Side-chain swaps in an antibody Fv against a bacterial HPr domain-containing protein

Target, an HPr domain-containing protein: MTRPARPRARGVVRQTLVIQNVSGLHARAAAKLVQLCEKYKSSIKLIRGRSSANAKSIMGVMMLEAARGARLTVVARGADASPCVRAIARLIDGKFGEAK

Starting Fv, with heavy (HC) and light (LC) chains each numbered sequentially: VH: EVQLVESGGGLVQPGGSLRLSCAASGFTISNYWMNWVRQAPGKGLEWVGEISSGRTEYTTHYAESVKGRFTISRDDSKNSLYLQMNSLKTEDTAVYYCARERVEFESPTIMHIVMDPWGQGTTVTVSS VL: DIVMTQTPLSLSVTPGQPASISCKSSQSILLADGNYSLNWVLQKPGQSPQRLIYEASNRYSGVPDRFSGSGSGTDFTLKISRVEAEDVGVYYCMQLYDLPTFGQGTKLEIK

The predicted pose of the binder on its target:
């Protein structure tokens, strides 16, 4: 069976975001990120330096150990990649709904 | 109390320019994407454009009807949003609202995208 | 852009009677969790828009339970089981799946 992987309809969306909340990507914030990502069909990878994680994996997200000020590159692939990345950006920019 | 207040509306001739302001209180706009929405007399709501946070380099998007003529900007240090309107047309006559866009949490596990709050609006009239 | 189409554009209702407003999206706004990125807002006379329903069927806190929303495919409905005088205004459906867009609005009046 030959592989031409067919291109996805919307392609790839990439965005770098900065963790803003004091506690960083701790258990509550990681859970919110995973829950938001589950609302989208896209596959989503988070990249911090040399590490990466599936954004739909709570353990993977927590293993990134992204503290306040950490730069996360979001890479989404799928038909809803654009709305997906827009939603993630809003969540992070809003500090995951945390006061600090 | 979270609040948005628009100002700078007025009467201007076709081809003219006008700058609208939106002042936020009760929250810090630096963490939020901001929108302009307008409503022509007797008509429905029309999205005008958005501006992202500084962390996404203040990326803007515009409705086709205003693209190239309108510019959205923000000054996070003044907690304010702006709309520069150039080459104004009579069809730009409207009440202009600013609005915050964010993720809202109804519970720890329920979240959705919302546009809230909205300002009270400022009226722009383009007439010769 | 995702076009939102409302019907009817105007509705006149006797107090205590039901009202129904339809909204149709030009393309899918379905999220992976089975919810729709579809909001309803109400603009009362002389006021800015206020939130009513999120994700097609969920009332915001403080919204009376006589308001209900539903949707399937690209078709969405807002229902008011018994219209009251305070319900007058213009109802908009709005999608926040991608760049925001609004329906044309439905003006609700009391007979």
């Amino acid at each position: 069976m030959t592989r031409p992987a067919r291109p996805r309809a919307r392609g790839v969306v990439r965005q770098t975001l900065v963790i803003q909340n004091v506690s960083g990507l701790h258990a509550r914030a990681a859970a919110k990120l995973v829950q938001l990502c589950e609302k989208y069909k896209s596959s989503i990878k988070l990249i911090r330096g040399r590490s990466s994680a599936n954004a739909k994996s709570i353990m993977g997200v927590m293993m990134l150990e992204a503290a306040r000020g950490a730069r996360l590159t979001v890479v989404a692939r799928g038909a809803d990649a654009s709305p997906c990345v827009r939603a993630i950006a809003r969540l992070i920019d809003g500090k995951f709904g945390e006061a600090k | 109390e979270v609040q948005l207040v628009e100002s700078g509306g007025g009467l201007v001739q076709p081809g003219g320019s006008l700058r609208l302001s939106c002042a936020a209180s009760g929250f810090t706009i630096s963490n939020y994407w901001m929108n302009w929405v307008r409503q022509a007399p007797g008509k429905g709501l029309e999205w005008v454009g958005e501006i992202s946070s500084g962390r996404t380099e203040y990326t803007t998007h515009y409705a086709e009807s205003v693209k190239g003529r309108f510019t959205i900007s923000r000054d996070d240090s003044k907690n304010s949003l702006y709309l520069q309107m150039n080459s104004l047309k009579t069809e730009d006559t409207a009440v202009y609202y600013c609005a915050r866009e964010r993720v809202e949490f109804e519970s720890p596990t329920i979240m959705h995208i919302v546009m809230d709050p909205w300002g009270q609006g400022t009226t722009v009239t383009v007439s010769s | 852009d995702i076009v939102m189409t409302q019907t009817p554009l105007s509705l006149s209702v006797t107090p205590g009677q039901p009202a129904s407003i339809s909204c149709k999206s030009s393309q899918s706004i379905l999220l992976a969790d089975g919810n729709y990125s579809l909001n309803w807002v109400l603009q009362k006379p002389g006021q800015s828009p206020q939130r009513l329903i999120y994700e097609a069927s969920n009332r915001y806190s403080g919204v009376p339970d006589r308001f209900s929303g539903s949707g399937s495919g690209t078709d969405f409905t807002l229902k008011i089981s018994r219209v009251e005088a305070e319900d007058v205004g213009v109802y908009y459906c709005m999608q926040l799946y991608d760049l925001p867009t609004f329906g044309q609005g439905t003006k609700l009046e009391i007979k």

All structures and outcomes described here are a model's predictions, plausible but untested by experiment.

(1) HC p.Glu50Thr ranked lower than the starting design, which remained the baseline. HC Glu50 had formed a salt bridge with target Arg86, whereas the shorter, neutral threonine found no lasting partner. Loss of the charge pair was the likely cause.

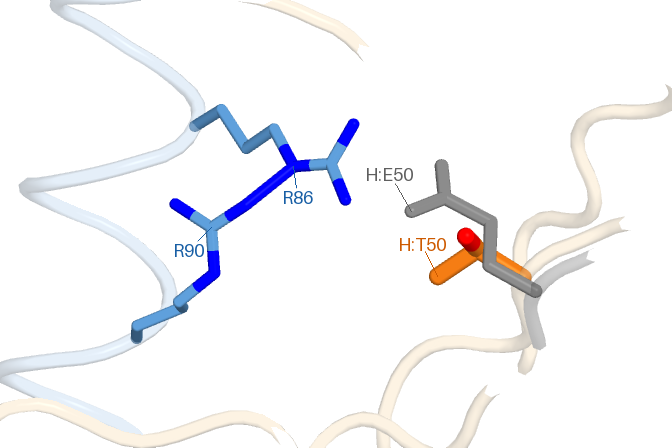
HC p.Glu50Thr is shown with the old side chain in gray, the new one in orange, and target Arg86 and Arg90 in blue. Throughout, dashed lines are the polar contacts of just the one model drawn; the description keeps to bonds found in a majority of the models.

(2) With HC p.Glu101Phe, predicted affinity decreased, and the swap was dropped. HC Glu101 had made salt bridges with target Arg86 and Arg90 and lain against the latter. The candidate could not be placed reliably, but an uncharged ring would presumably compensate two arginines less well than a carboxylate.

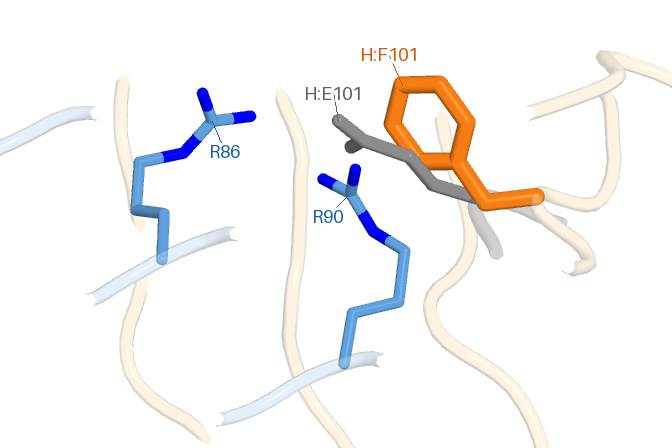
HC p.Glu101Phe is shown with target Arg86 and Arg90.

(3) HC p.Arg102Tyr was expected to help and became the baseline. HC Arg102 had made no persistent contact, and the tyrosine only grazed target Arg90, so contacts explained little. Removing a positive charge near the target's arginines may have eased repulsion.

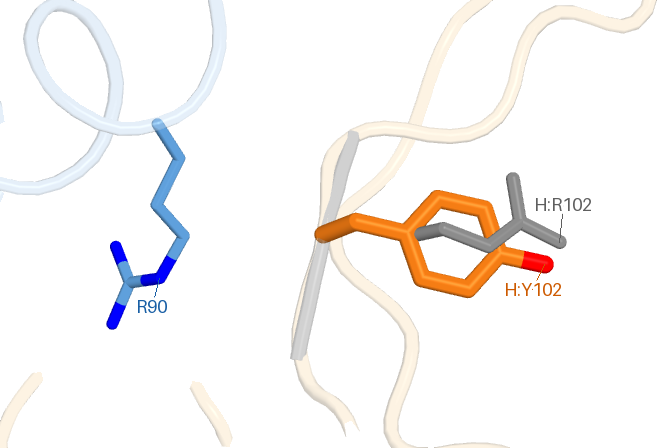
HC p.Arg102Tyr is shown with target Arg90.

(4) HC p.Trp33Tyr + HC p.Glu101Trp ranked far lower than the baseline and was discarded. HC Trp33 had covered target Arg86, Ala89 and Arg90 and hydrogen-bonded to Asp93, while HC Glu101 had paired with both arginines. No dependable model of the new complex emerged. The smaller ring and the missing charge were both plausible causes, and their effects could not be separated.

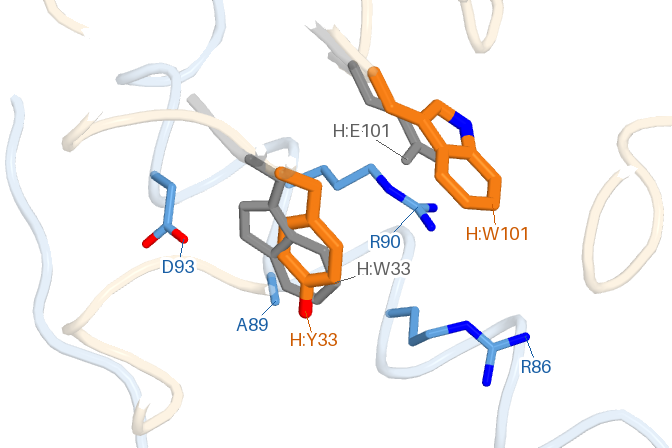
HC p.Trp33Tyr + HC p.Glu101Trp is shown with target Arg86, Ala89, Arg90 and Asp93.

(5) LC p.Tyr97Trp left predicted affinity about unchanged and was not kept. LC Tyr97 had rested on target Pro83, and the larger indole also reached target Asp80. Elsewhere, LC Leu31 parted from target Lys39, perhaps offsetting the added contact.

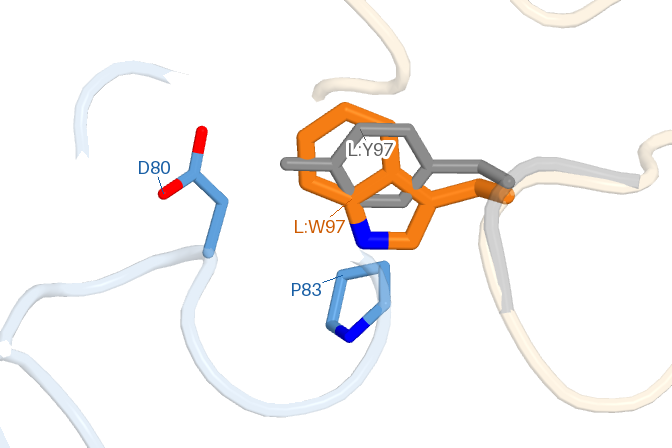
LC p.Tyr97Trp is shown with target Asp80 and Pro83.

(6) HC p.Glu101Tyr + LC p.Tyr97Phe was expected to hurt, and the baseline stood. HC Tyr101 still lay against target Arg90, but both salt bridges disappeared, and LC Phe97 met target Asp80 instead of Pro83. HC Met111 gained contact with target Gln35, while HC Ile113 lost target Ala87 and Arg90 and LC Leu31 lost target Lys39. The result fitted a preference for an acid at HC position 101, although neither swap was tested alone.

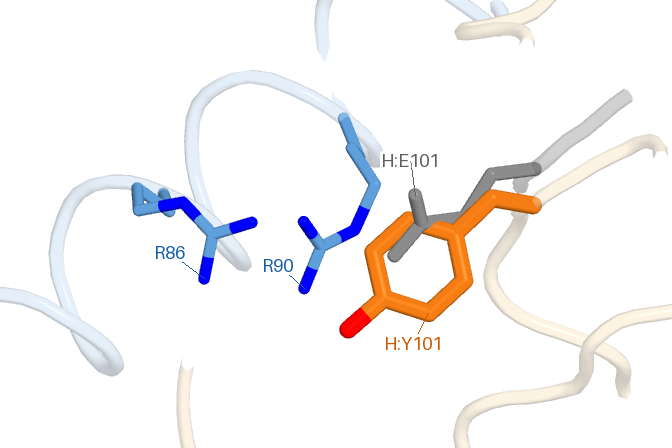
HC p.Glu101Tyr is shown with target Arg86 and Arg90.

(7) With HC p.Arg55Phe, predicted affinity increased, and the swap joined the baseline. Both side chains leaned on target Gln20, and HC Asn31 gained a hydrogen bond to the backbone of target Asp93. A hydrophobic residue may have suited this spot because, unlike arginine, it could lie against the surface without drawing an unpaired charge out of water.

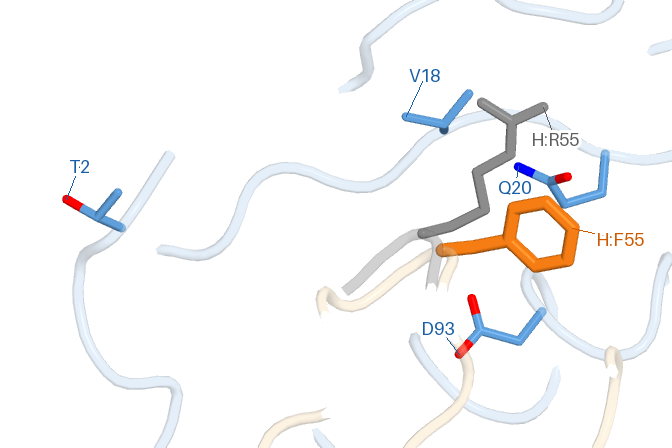
HC p.Arg55Phe is shown with target Thr2, Val18, Gln20 and Asp93.

(8) LC p.Leu99Tyr ranked about level with the baseline and was not carried forward. The leucine had touched target Arg6, whereas the tyrosine lay against target Arg86, and the HC Met111 backbone gained a hydrogen bond to target Lys39. Trading one arginine contact for another apparently offered little advantage.

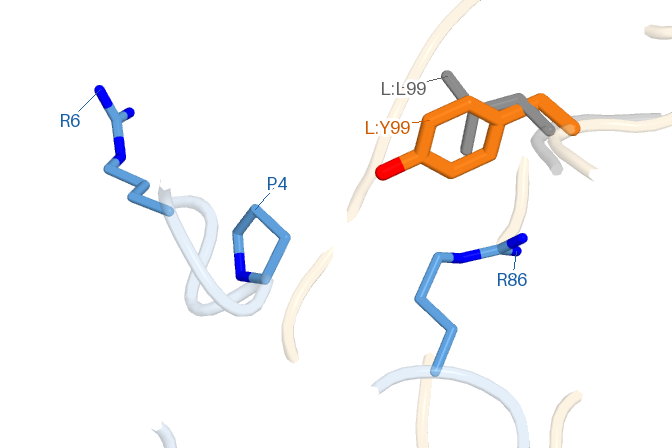
LC p.Leu99Tyr is shown with target Pro4, Arg6 and Arg86.

(9) For HC p.Glu50Arg + LC p.Asp33Ser, predicted affinity decreased sharply, and both swaps were dropped. HC Glu50 had been paired with target Arg86, and LC Asp33 with target Lys39. The candidate's placement was uncertain, but neither replacement could preserve those salt bridges, and HC Arg50 might also have repelled target Arg86. Each swap's share of the loss was unknown.

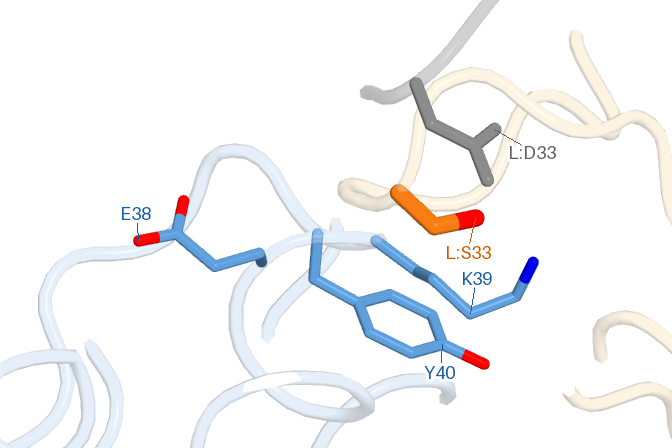
LC p.Asp33Ser is shown with target Glu38, Lys39 and Tyr40, with the candidate laid onto the earlier design's pose.

(10) HC p.Thr56Asn + LC p.Asp33Tyr was expected neither to help nor to hurt, so the baseline was retained. HC Thr56 had hydrogen-bonded to target Asp93; in a shifted pose, the asparagine made a backbone hydrogen bond to target Gln15 and touched Leu17. LC Tyr33 gave up the salt bridge to target Lys39, settled against target Lys32, Leu36 and Leu91, and hydrogen-bonded to target Gln35 and the Lys32 backbone. HC Phe55 and Glu57 gained target Val18 and Thr16, respectively, while some HC contacts with target Arg90 and Asp93 lapsed. Gains and losses seemed to cancel.

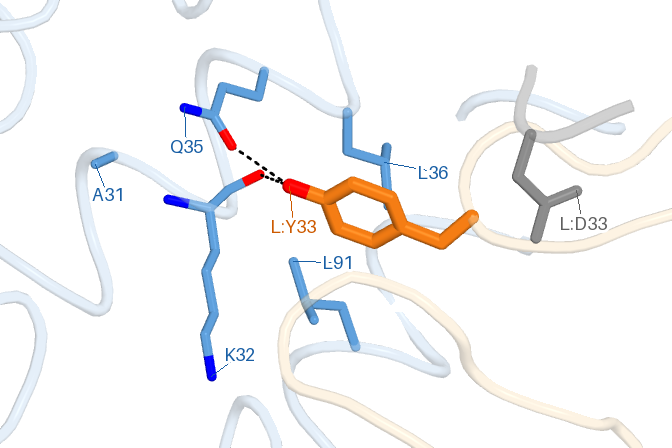
LC p.Asp33Tyr is shown with target Lys32, Gln35, Leu36 and Leu91, with the old binder laid onto the new pose.

(11) LC p.Tyr97Arg ranked lower and was set aside. Where the tyrosine had rested on target Pro83, the arginine only brushed it and Asp80. LC Leu31 lost target Tyr40, although the HC Met111 backbone gained a hydrogen bond to target Lys39. A flat ring probably fitted the proline better than a flexible, charged chain.

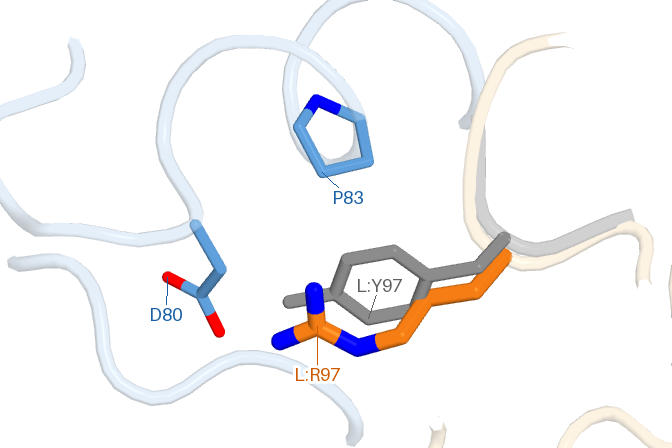
LC p.Tyr97Arg is shown with target Asp80 and Pro83.

(12) LC p.Asp33Glu was expected to hurt greatly and was rejected. Despite keeping the charge, the glutamate lost the salt bridge to target Lys39 and found no stable substitute. The binder shifted, with HC Phe55 engaging the backbone of target Val18 and HC Thr56 reaching target Gln15 and Ala89, at the cost of contacts with target Arg90 and Asp93. One extra methylene apparently spoiled the geometry of the charge pair.

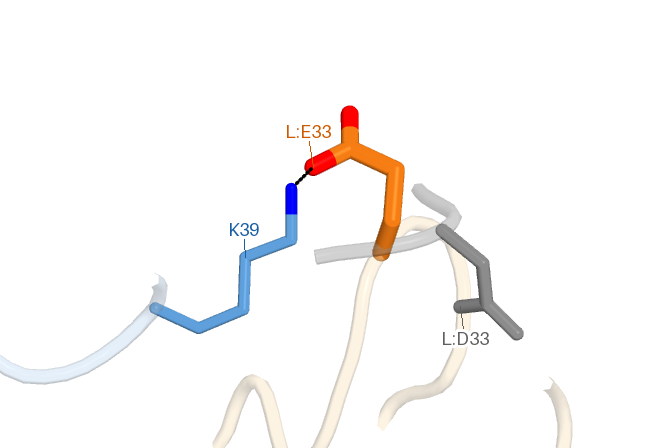
LC p.Asp33Glu is shown with target Lys39, with the old binder laid onto the new pose.

(13) HC p.Phe55Leu + HC p.Glu101Asp ranked higher, and both swaps entered the baseline. HC Leu55 kept the contact with target Gln20 and added Val18, a natural partner for an aliphatic chain. HC Asp101 lay against target Arg90 and formed a salt bridge with it, as the glutamate had in the preceding baseline. The HC Met111 backbone gained a hydrogen bond to target Lys39, while HC Asn31 and Ser53 lost theirs to target Asp93. Better hydrophobic fit with the charge preserved was a plausible explanation, but neither swap could be credited alone.

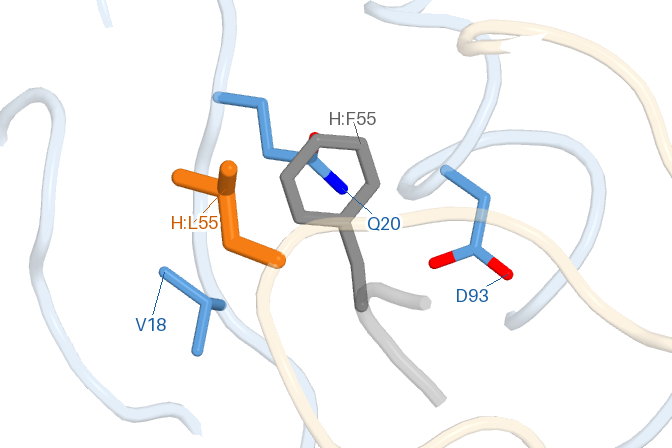
HC p.Phe55Leu is shown with target Val18, Gln20 and Asp93.

(14) With HC p.Ser53Asn + LC p.Asp33Glu, predicted affinity decreased steeply, leaving the baseline in place. HC Asn53 hydrogen-bonded to target Asp93, which the serine had only skimmed, but LC Glu33 again failed to hold target Lys39. The pose moved, adding HC contacts with target Thr16, Leu17 and Arg71 and shedding others with target Lys32, Arg90 and Leu91. The glutamate was the likelier cause, given its effect alone in candidate 12.

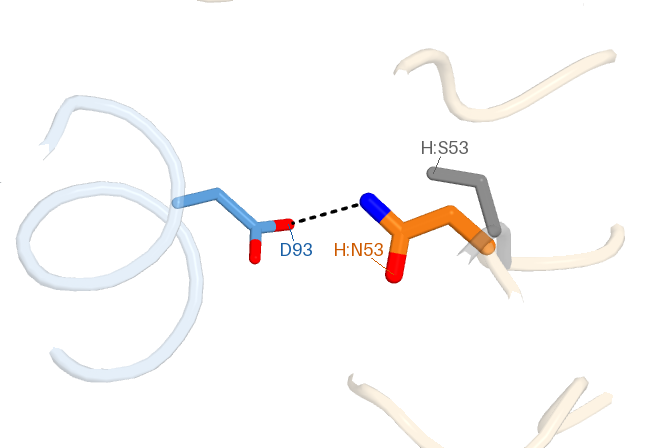
HC p.Ser53Asn is shown with target Asp93, with the old binder laid onto the new pose.

(15) HC p.Trp33Tyr + HC p.Ser52Val ranked far lower and was not adopted. HC Tyr33 kept target Ala89, Arg90 and the hydrogen bond to Asp93 but no longer covered Arg86, and HC Val52 lost the serine's faint contact with target Asp93. HC Asn31 gained a hydrogen bond to target Lys95 and HC Glu50 a salt bridge to target Arg90, while HC Thr109 left target Gln35 and LC Asp98 left target Pro83. As in candidate 4, the broad indole may have been missed, although its replacement was never isolated.

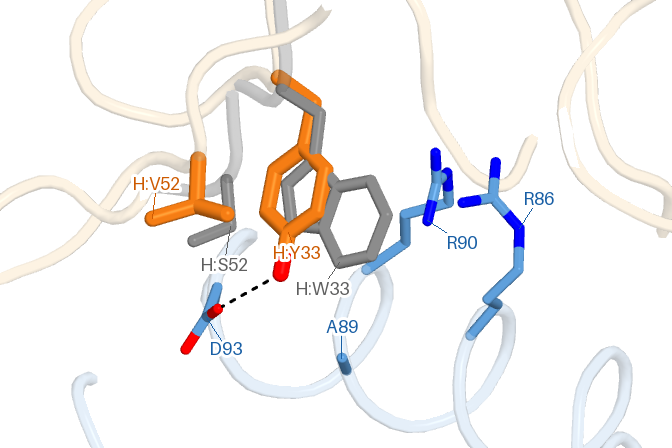
HC p.Trp33Tyr + HC p.Ser52Val is shown with target Arg86, Ala89, Arg90 and Asp93.

(16) LC p.Ala32Val made no appreciable difference to predicted affinity and was not retained. Both residues nestled against target Lys39, Tyr40 and Lys41 and formed a backbone-to-backbone hydrogen bond with Lys39. That bond needed no particular side chain, which may explain the tolerance.

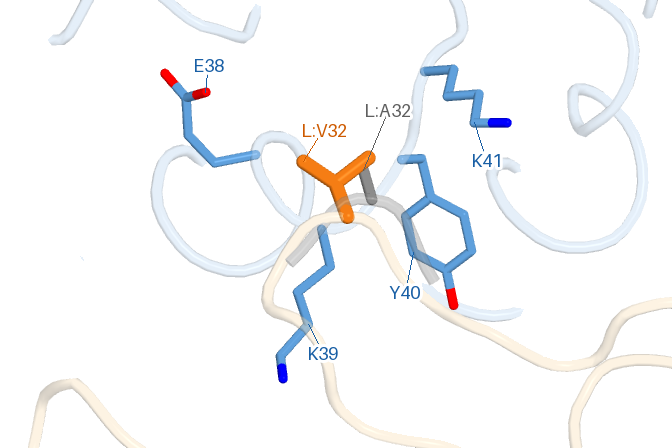
LC p.Ala32Val is shown with target Glu38, Lys39, Tyr40 and Lys41.

(17) LC p.Asp98Gly ranked about the same as the baseline, which was kept. LC Asp98 had touched target Pro83 and held target Arg86 through a salt bridge and a backbone hydrogen bond, whereas glycine scarcely reached that arginine. The contacts did not explain why this loss was tolerated.

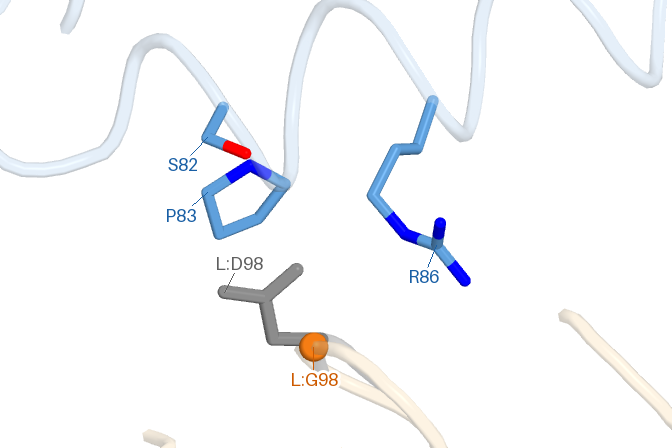
LC p.Asp98Gly is shown with target Ser82, Pro83 and Arg86.

The best design overall was candidate 13, which differed from the start by HC p.Arg55Leu + HC p.Glu101Asp + HC p.Arg102Tyr. It ranked far higher than the starting design, and its interface was modelled with confidence.

Final Fv: VH: EVQLVESGGGLVQPGGSLRLSCAASGFTISNYWMNWVRQAPGKGLEWVGEISSGLTEYTTHYAESVKGRFTISRDDSKNSLYLQMNSLKTEDTAVYYCARDYVEFESPTIMHIVMDPWGQGTTVTVSS VL: DIVMTQTPLSLSVTPGQPASISCKSSQSILLADGNYSLNWVLQKPGQSPQRLIYEASNRYSGVPDRFSGSGSGTDFTLKISRVEAEDVGVYYCMQLYDLPTFGQGTKLEIK

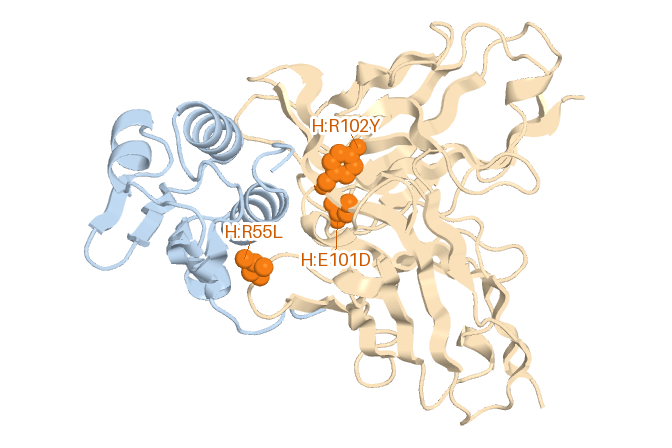
The final complex is shown with the target in pale blue, the binder in pale orange, and the side chains that differ from the start as orange spheres.

Overall, the predictions favored acids facing the target's basic residues: HC Glu50 at Arg86, aspartate or glutamate at HC position 101 beside Arg90, and LC Asp33 at Lys39. They also favored a hydrophobic residue at HC position 55 near target Val18 and Gln20, tyrosine over arginine at HC position 102, an aromatic ring at LC position 97 and probably tryptophan at HC position 33. HC Val103, Phe105, Met111 and Ile113 supplied nonpolar contacts with the target's helices, and LC Glu55 also paired with target Lys39, but none was varied. The swaps at LC positions 32, 98 and 99 were tolerated without benefit. The predictions argued against removing the acid at HC position 50, placing an aromatic ring at HC position 101, using arginine at HC positions 55 and 102 or LC position 97, and lengthening LC Asp33 to glutamate.